Redesigning a minibinder for cytokinin riboside 5'-monophosphate phosphoribohydrolase

The target was cytokinin riboside 5'-monophosphate phosphoribohydrolase from Robiginitomaculum sp.

Target sequence: MPKQRSVCVFCGSRDGTSPAYAELALQFGQEVARRKLRMVYGGGGIGLMGIAARAARRGKAQVLGIIPGFLSTDEVAFDDCELEIVDTLHERKARMAMESAGFVVLPGGIGTMEEVIEVLSWYNLGLFPMKTVFLDNNGYWDPFFALLEHSIKEGFTSESLRGQALRAQTPDKALDLLGL

Starting binder: SREEIKRRGLHRARTLRLEVKELGGDASSRELLRKFRILRELLREFGDEEIERLIEEGIEEARRGIRGDPEERERIAERVYEIAERLIRRIERQ

The predicted pose of the binder on its target:
Amino acid sequence: MPKQRSVCVFCGSRDGTSPAYAELALQFGQEVARRKLRMVYGGGGIGLMGIAARAARRGKAQVLGIIPGFLSTDEVAFDDCELEIVDTLHERKARMAMESAGFVVLPGGIGTMEEVIEVLSWYNLGLFPMKTVFLDNNGYWDPFFALLEHSIKEGFTSESLRGQALRAQTPDKALDLLGL
Amino acid sequence: SREEIKRRGLHRARTLRLEVKELGGDASSRELLRKFRILRELLREFGDEEIERLIEEGIEEARRGIRGDPEERERIAERVYEIAERLIRRIERQ
Repeated sequence: MPKQRSVCVFCGSRDGTSPAYAELALQFGQEVARRKLRMVYGGGGIGLMGIAARAARRGKAQVLGIIPGFLSTDEVAFDDCELEIVDTLHERKARMAMESAGFVVLPGGIGTMEEVIEVLSWYNLGLFPMKTVFLDNNGYWDPFFALLEHSIKEGFTSESLRGQALRAQTPDKALDLLGL
Repeated sequence: SREEIKRRGLHRARTLRLEVKELGGDASSRELLRKFRILRELLREFGDEEIERLIEEGIEEARRGIRGDPEERERIAERVYEIAERLIRRIERQ
């Protein structure tokens, strides 16, 4: 039952402009460990993703990192976890989804946005019917949701997305929404 | 501007403090080094000898952590916490 107890996190490879982002990443990793869940993530040791993974490992959670070989230097692959090397960004995302029961999205940049949009698109195809919870406590994702809502109102995005792209302000609530 | 540089410096130093407080010896020494180097470049314009000294002490502590003595890691985190505390106070006076 490893994947039934696994959560995939998407988050930034940078720290952002406020300590609040690092604090949220720390709290998420700590809550994963407190619940005895496995964290699945991109395998990097930098930015928020490194902070979340290290917090989970300090709390003795299992961590599966999935990283393309060509990014292992730039993202400083985290070696205190189970590390799976893949060839492509596509394989990275596919493997992360296959190993997980749901997704949590912490603050992040364009790479994080690309990952979450692909996962939501896969839901529409029936490939990965798992919920996605955007986790922020200061409205970081508000502009992203405004764009998604606009696309629904303009008829390009199905209204069903409202039930699959969820929001939470704390790690505890985010994991509850995923049934973990 | 000088006020924007001060704000960015405080954010980065407070992030360093938070990381070592919460992660202790599990904080990434390579990330600490990178963040101290960013602070060095960002705050060079203040010309403050104490800020420069504290940042160089942080860089040296991070380098010790990269050299990989596990018994040193918790002590390194404690020293980096103290460095970050002093750095924050000094930046606030700018």

Every structure here, and every gain, loss or tie, was computed rather than measured.

Round 1. Changing the binder's serine 28 to glutamate gave a variant that scored far below the starting design. This loop serine had rested against the target's Arg54, and with glutamate the binder could not be placed reliably. Opposite charges might seem a good match, but the longer side chain may not have fitted.

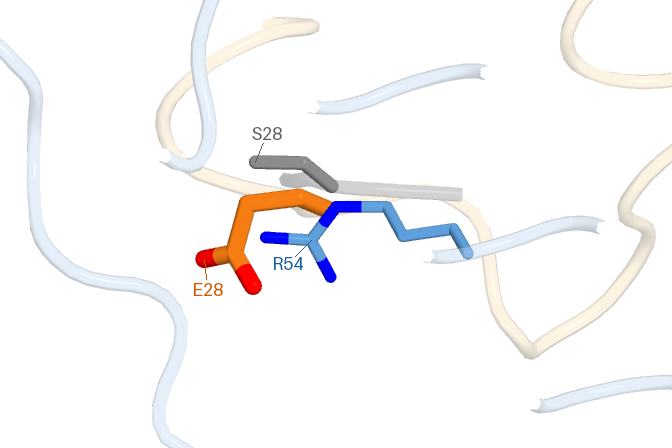
Serine 28 to glutamate near the target's Arg54, overlaid on the earlier pose, with the old side chain gray, the new one orange and the target blue. In every panel, a dashed line is a polar contact in that particular model; only those that persist from model to model count as bonds in the text.

Round 2. With arginine 34 changed to serine, the binder was predicted to bind much more weakly. From the second helix, the arginine had formed a salt bridge with the target's Asp15. The variant had no dependable pose, perhaps because serine lacks both the reach and the charge for that pairing.

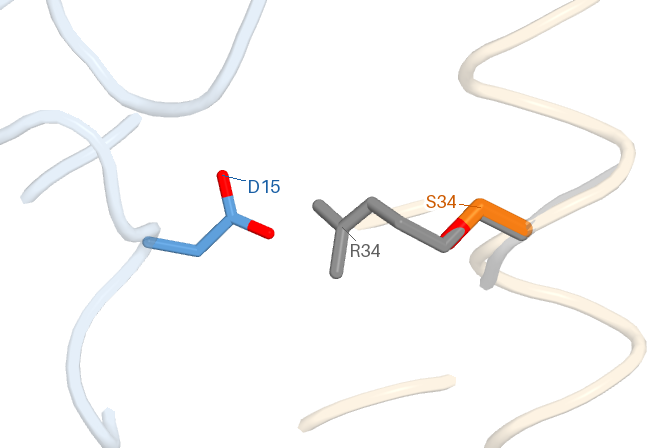
Arginine 34 to serine near the target's Asp15, overlaid on the earlier pose.

Round 3. Arginine 12 to lysine, in the first helix, scored above the starting design. The arginine had made no lasting target contact, whereas lysine formed a salt bridge with the target's Asp15. The binder's Asp26 also gained a backbone hydrogen bond to the target's Arg54. Since both side chains are positive, the benefit probably came from geometry. This variant became the working design.

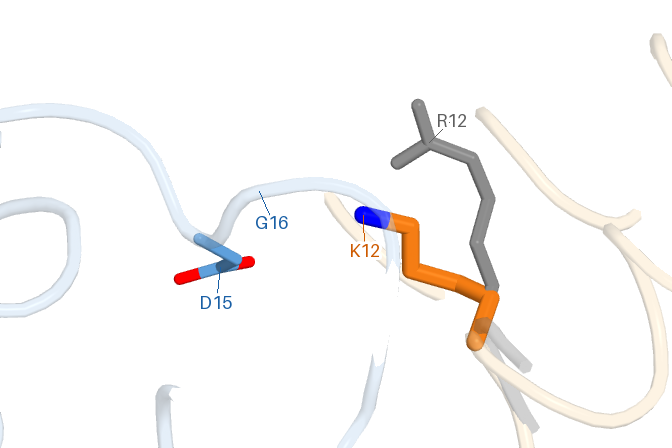
Arginine 12 to lysine, with the target's Asp15 and Gly16.

Round 4. Glutamate 31 to glycine was predicted to bind more weakly than the working design. The glutamate had sat near the like charge of the target's Asp15, but it had also packed against Ile46, and glycine kept no steady contact. The binder also lost His11's packing on the target's Thr17 and Glu22's backbone hydrogen bond to the target's Arg58. Lost packing, and perhaps a looser helix, seemed to outweigh any relief from repulsion.

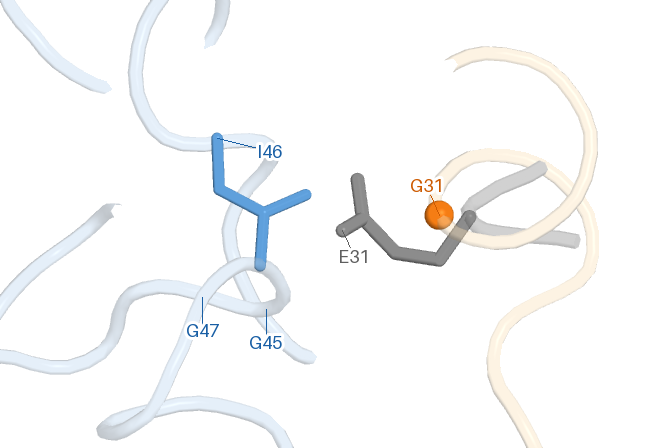
Glutamate 31 to glycine, with the target's Gly45, Ile46 and Gly47.

Round 5. Shortening glutamate 22 to aspartate put the binder far below the working design. The glutamate had lain against the target's Leu26 and hydrogen-bonded to Gln30, and the variant yielded no trustworthy pose. Aspartate carries the same charge but is one carbon shorter, so reach probably mattered.

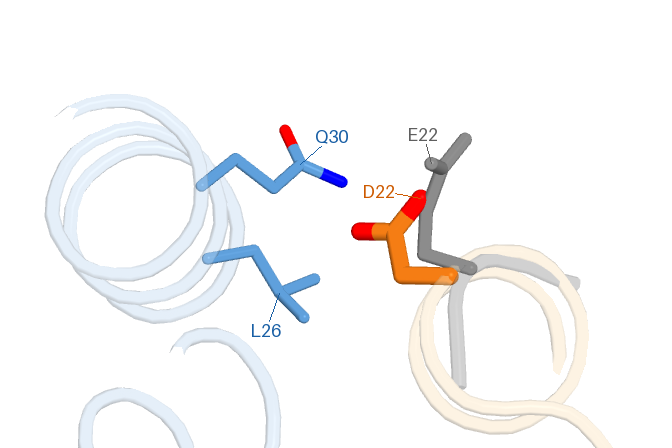
Glutamate 22 to aspartate near the target's Leu26 and Gln30, overlaid on the earlier pose.

Round 6. Arginine 14 to glutamate was predicted to bind more tightly, and the change was kept. Both versions of this first-helix residue packed against the target's Pro19, while the binder's His11 lost a contact with the target's Ser18. These contacts did not explain the gain.

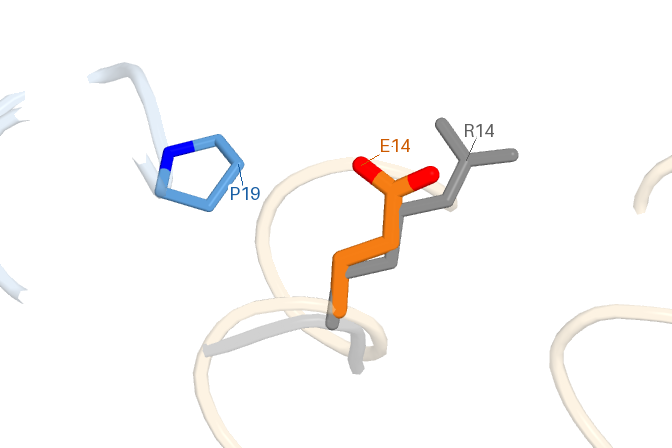
Arginine 14 to glutamate, with the target's Pro19.

Round 7. Changing aspartate 26 to tyrosine lifted the binder above the working design, and it was carried forward. This loop residue gave up a salt bridge with the target's Arg58, but still packed against it, kept its backbone hydrogen bond to Arg54 and added packing on Arg57. Aromatic rings lie well against arginine side chains, and the broader contact probably more than repaid the lost charge pair.

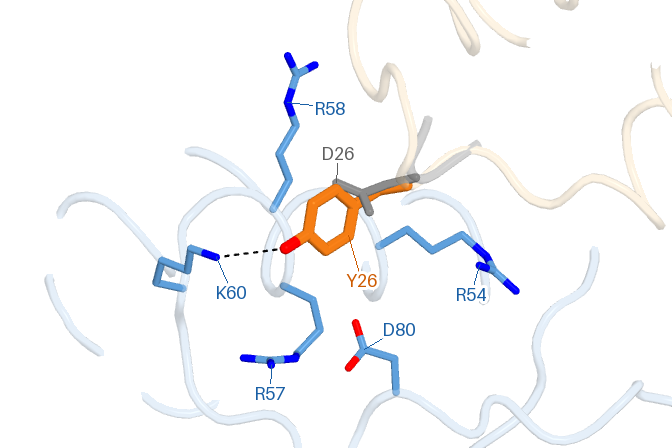
Aspartate 26 to tyrosine, with the target's Arg54, Arg57, Arg58, Lys60 and Asp80.

Round 8. When lysine 35 became glutamate, the binder was predicted to bind far more weakly. A salt bridge from the second helix to the target's Asp15 turned into a meeting of two negative charges, the likely cause of the drop. The binder's Glu31 also lost a hydrogen bond to the backbone of the target's Gly47.

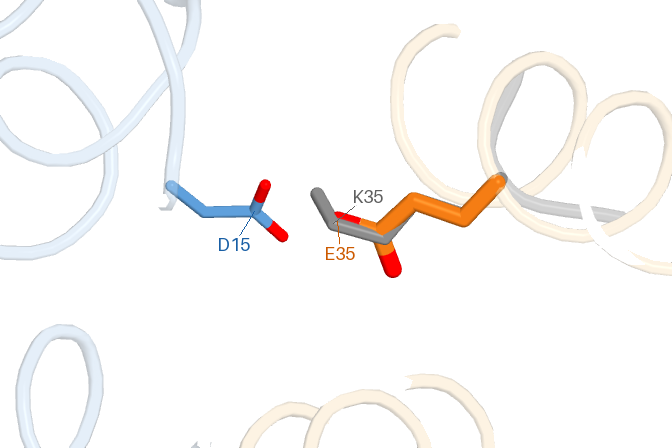
Lysine 35 to glutamate, with the target's Asp15.

Round 9. Glutamate 31 to lysine scored well below the working design. A positive charge near the target's Asp15 looked reasonable on paper, yet no convincing pose emerged. Glutamate had packed on the target's Ile46 and accepted a hydrogen bond from the Gly47 backbone, which lysine's amine cannot do. As with glycine, glutamate's local fit seemed to matter more than the nearby like charge.

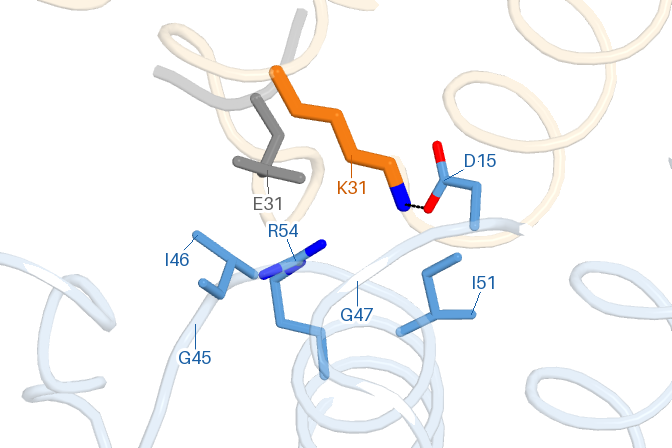
Glutamate 31 to lysine, with the target's Asp15, Gly45, Ile46, Gly47, Ile51 and Arg54.

Round 10. Much weaker binding was predicted for leucine 23 to serine. From the first helix, the leucine had nestled against the target's Leu26, Arg54 and Ala55. The variant's placement was uncertain, plausibly because a small polar side chain could not fill this largely hydrophobic patch.

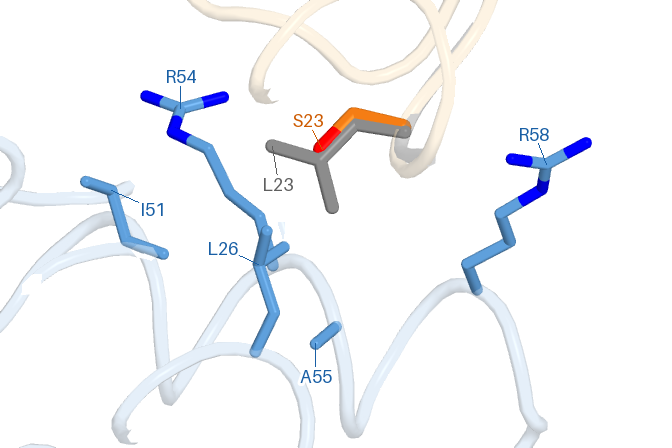
Leucine 23 to serine near the target's Leu26, Ile51, Arg54, Ala55 and Arg58, overlaid on the earlier pose.

Round 11. Glutamate 19 to lysine fell far below the working design. This first-helix glutamate had packed against the target's Ile51, close to the negative Asp15. Reversing its charge left no reliable pose, a result the old contacts did not readily explain.

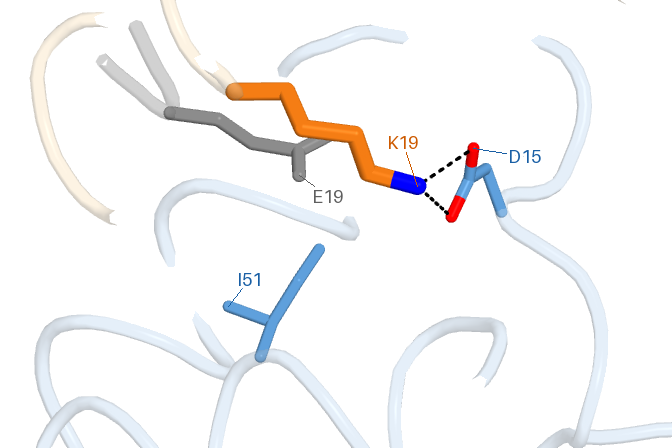
Glutamate 19 to lysine, with the target's Asp15 and Ile51.

Round 12. With histidine 11 changed to tryptophan, the binder was predicted to bind more tightly, and this became the working design. Histidine had hydrogen-bonded to the backbone of the target's Thr17 and touched Ser18 and Pro19. Tryptophan lost the hydrogen bond but packed against all three, suggesting that a broad ring suited this stretch better.

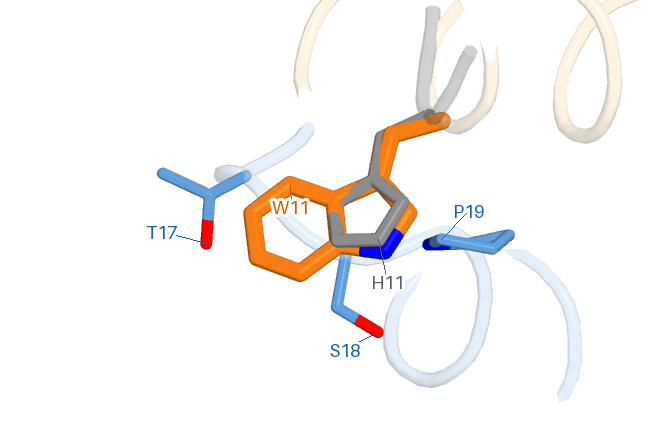
Histidine 11 to tryptophan, with the target's Thr17, Ser18 and Pro19.

Round 13. Glutamate 19 to leucine scored about level with the working design and was not kept. Leucine held the contact with the target's Ile51, added one with Leu26 and removed the like charge near Asp15, all without a clear benefit. The position apparently did not need an acid, although it had not tolerated lysine.

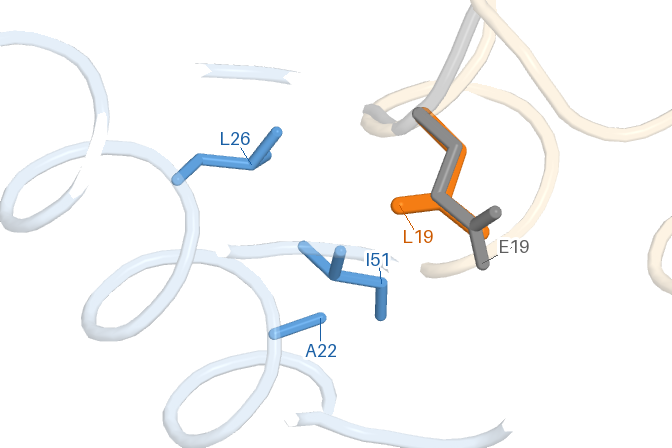
Glutamate 19 to leucine, with the target's Ala22, Leu26 and Ile51.

Round 14. Changing glycine 25 to glutamine left predicted binding essentially unchanged, so glycine stayed. Neither residue made lasting contact with the target from this loop position, which probably explained the indifference.

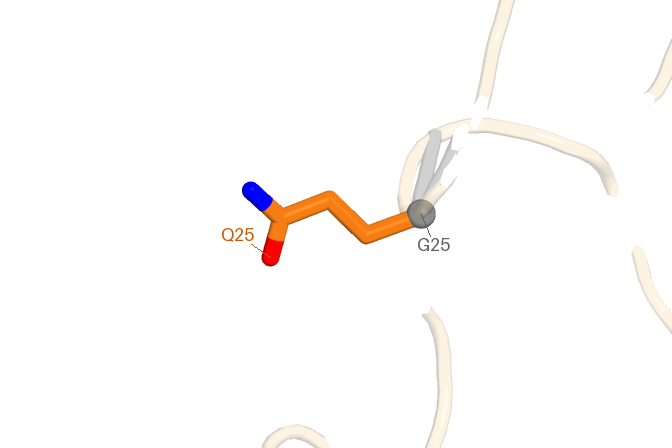
Glycine 25 to glutamine, with no target residue near enough to draw.

Round 15. Serine 28 to tryptophan scored far below the working design. Serine's contact with the target's Arg54 disappeared, and the large ring found no steady partner. Together with the earlier glutamate, this suggested that the site favored a small side chain.

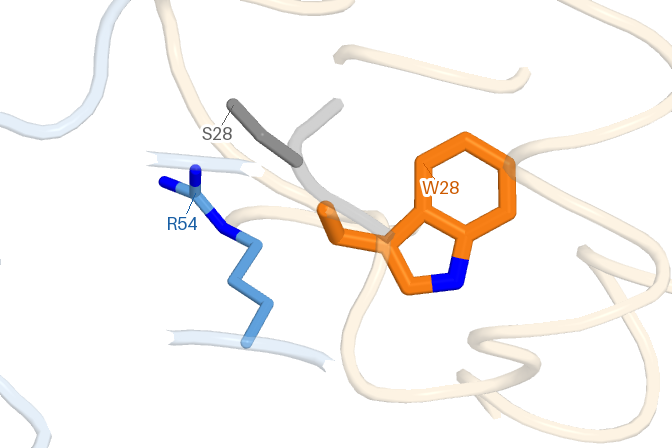
Serine 28 to tryptophan, with the target's Arg54.

The best design was the one from round 12, which scored far above the start and had a confidently predicted interface. It carried four changes: histidine 11 to tryptophan, arginine 12 to lysine, arginine 14 to glutamate and aspartate 26 to tyrosine.

Final binder: SREEIKRRGLWKAETLRLEVKELGGYASSRELLRKFRILRELLREFGDEEIERLIEEGIEEARRGIRGDPEERERIAERVYEIAERLIRRIERQ

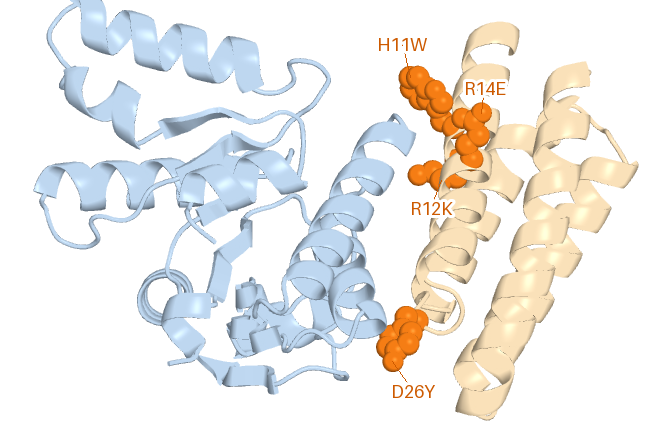
The whole final complex, with the target pale blue, the binder pale orange and the changed side chains as orange spheres.

The predictions favored aromatic rings at two binder positions: Trp11 across the target's Thr17 to Pro19, and Tyr26 against Arg57 and Arg58, with a hydrogen bond to Lys60 in the final model. Between them, they favored a hydrophobic Leu23 and a full-length Glu22 reaching the target's Gln30. The binder's Leu18 also packed on the target's Ala22, Glu23 and Leu26, but was never varied. Glutamate was preferred to arginine at binder position 14, for unclear reasons.

Around the target's Asp15, the predictions favored the binder's positive Lys35, Arg34 and Lys12, though only Lys35 kept its salt bridge in the final model. They also favored keeping Glu31 against the target's Ile46, and either glutamate or leucine at binder position 19 against Ile51. The changes to avoid were enlarging Ser28, shortening Glu22, Leu23, Glu31 or Arg34, making position 35 acidic, and putting lysine at 19 or 31 merely because an aspartate lay nearby.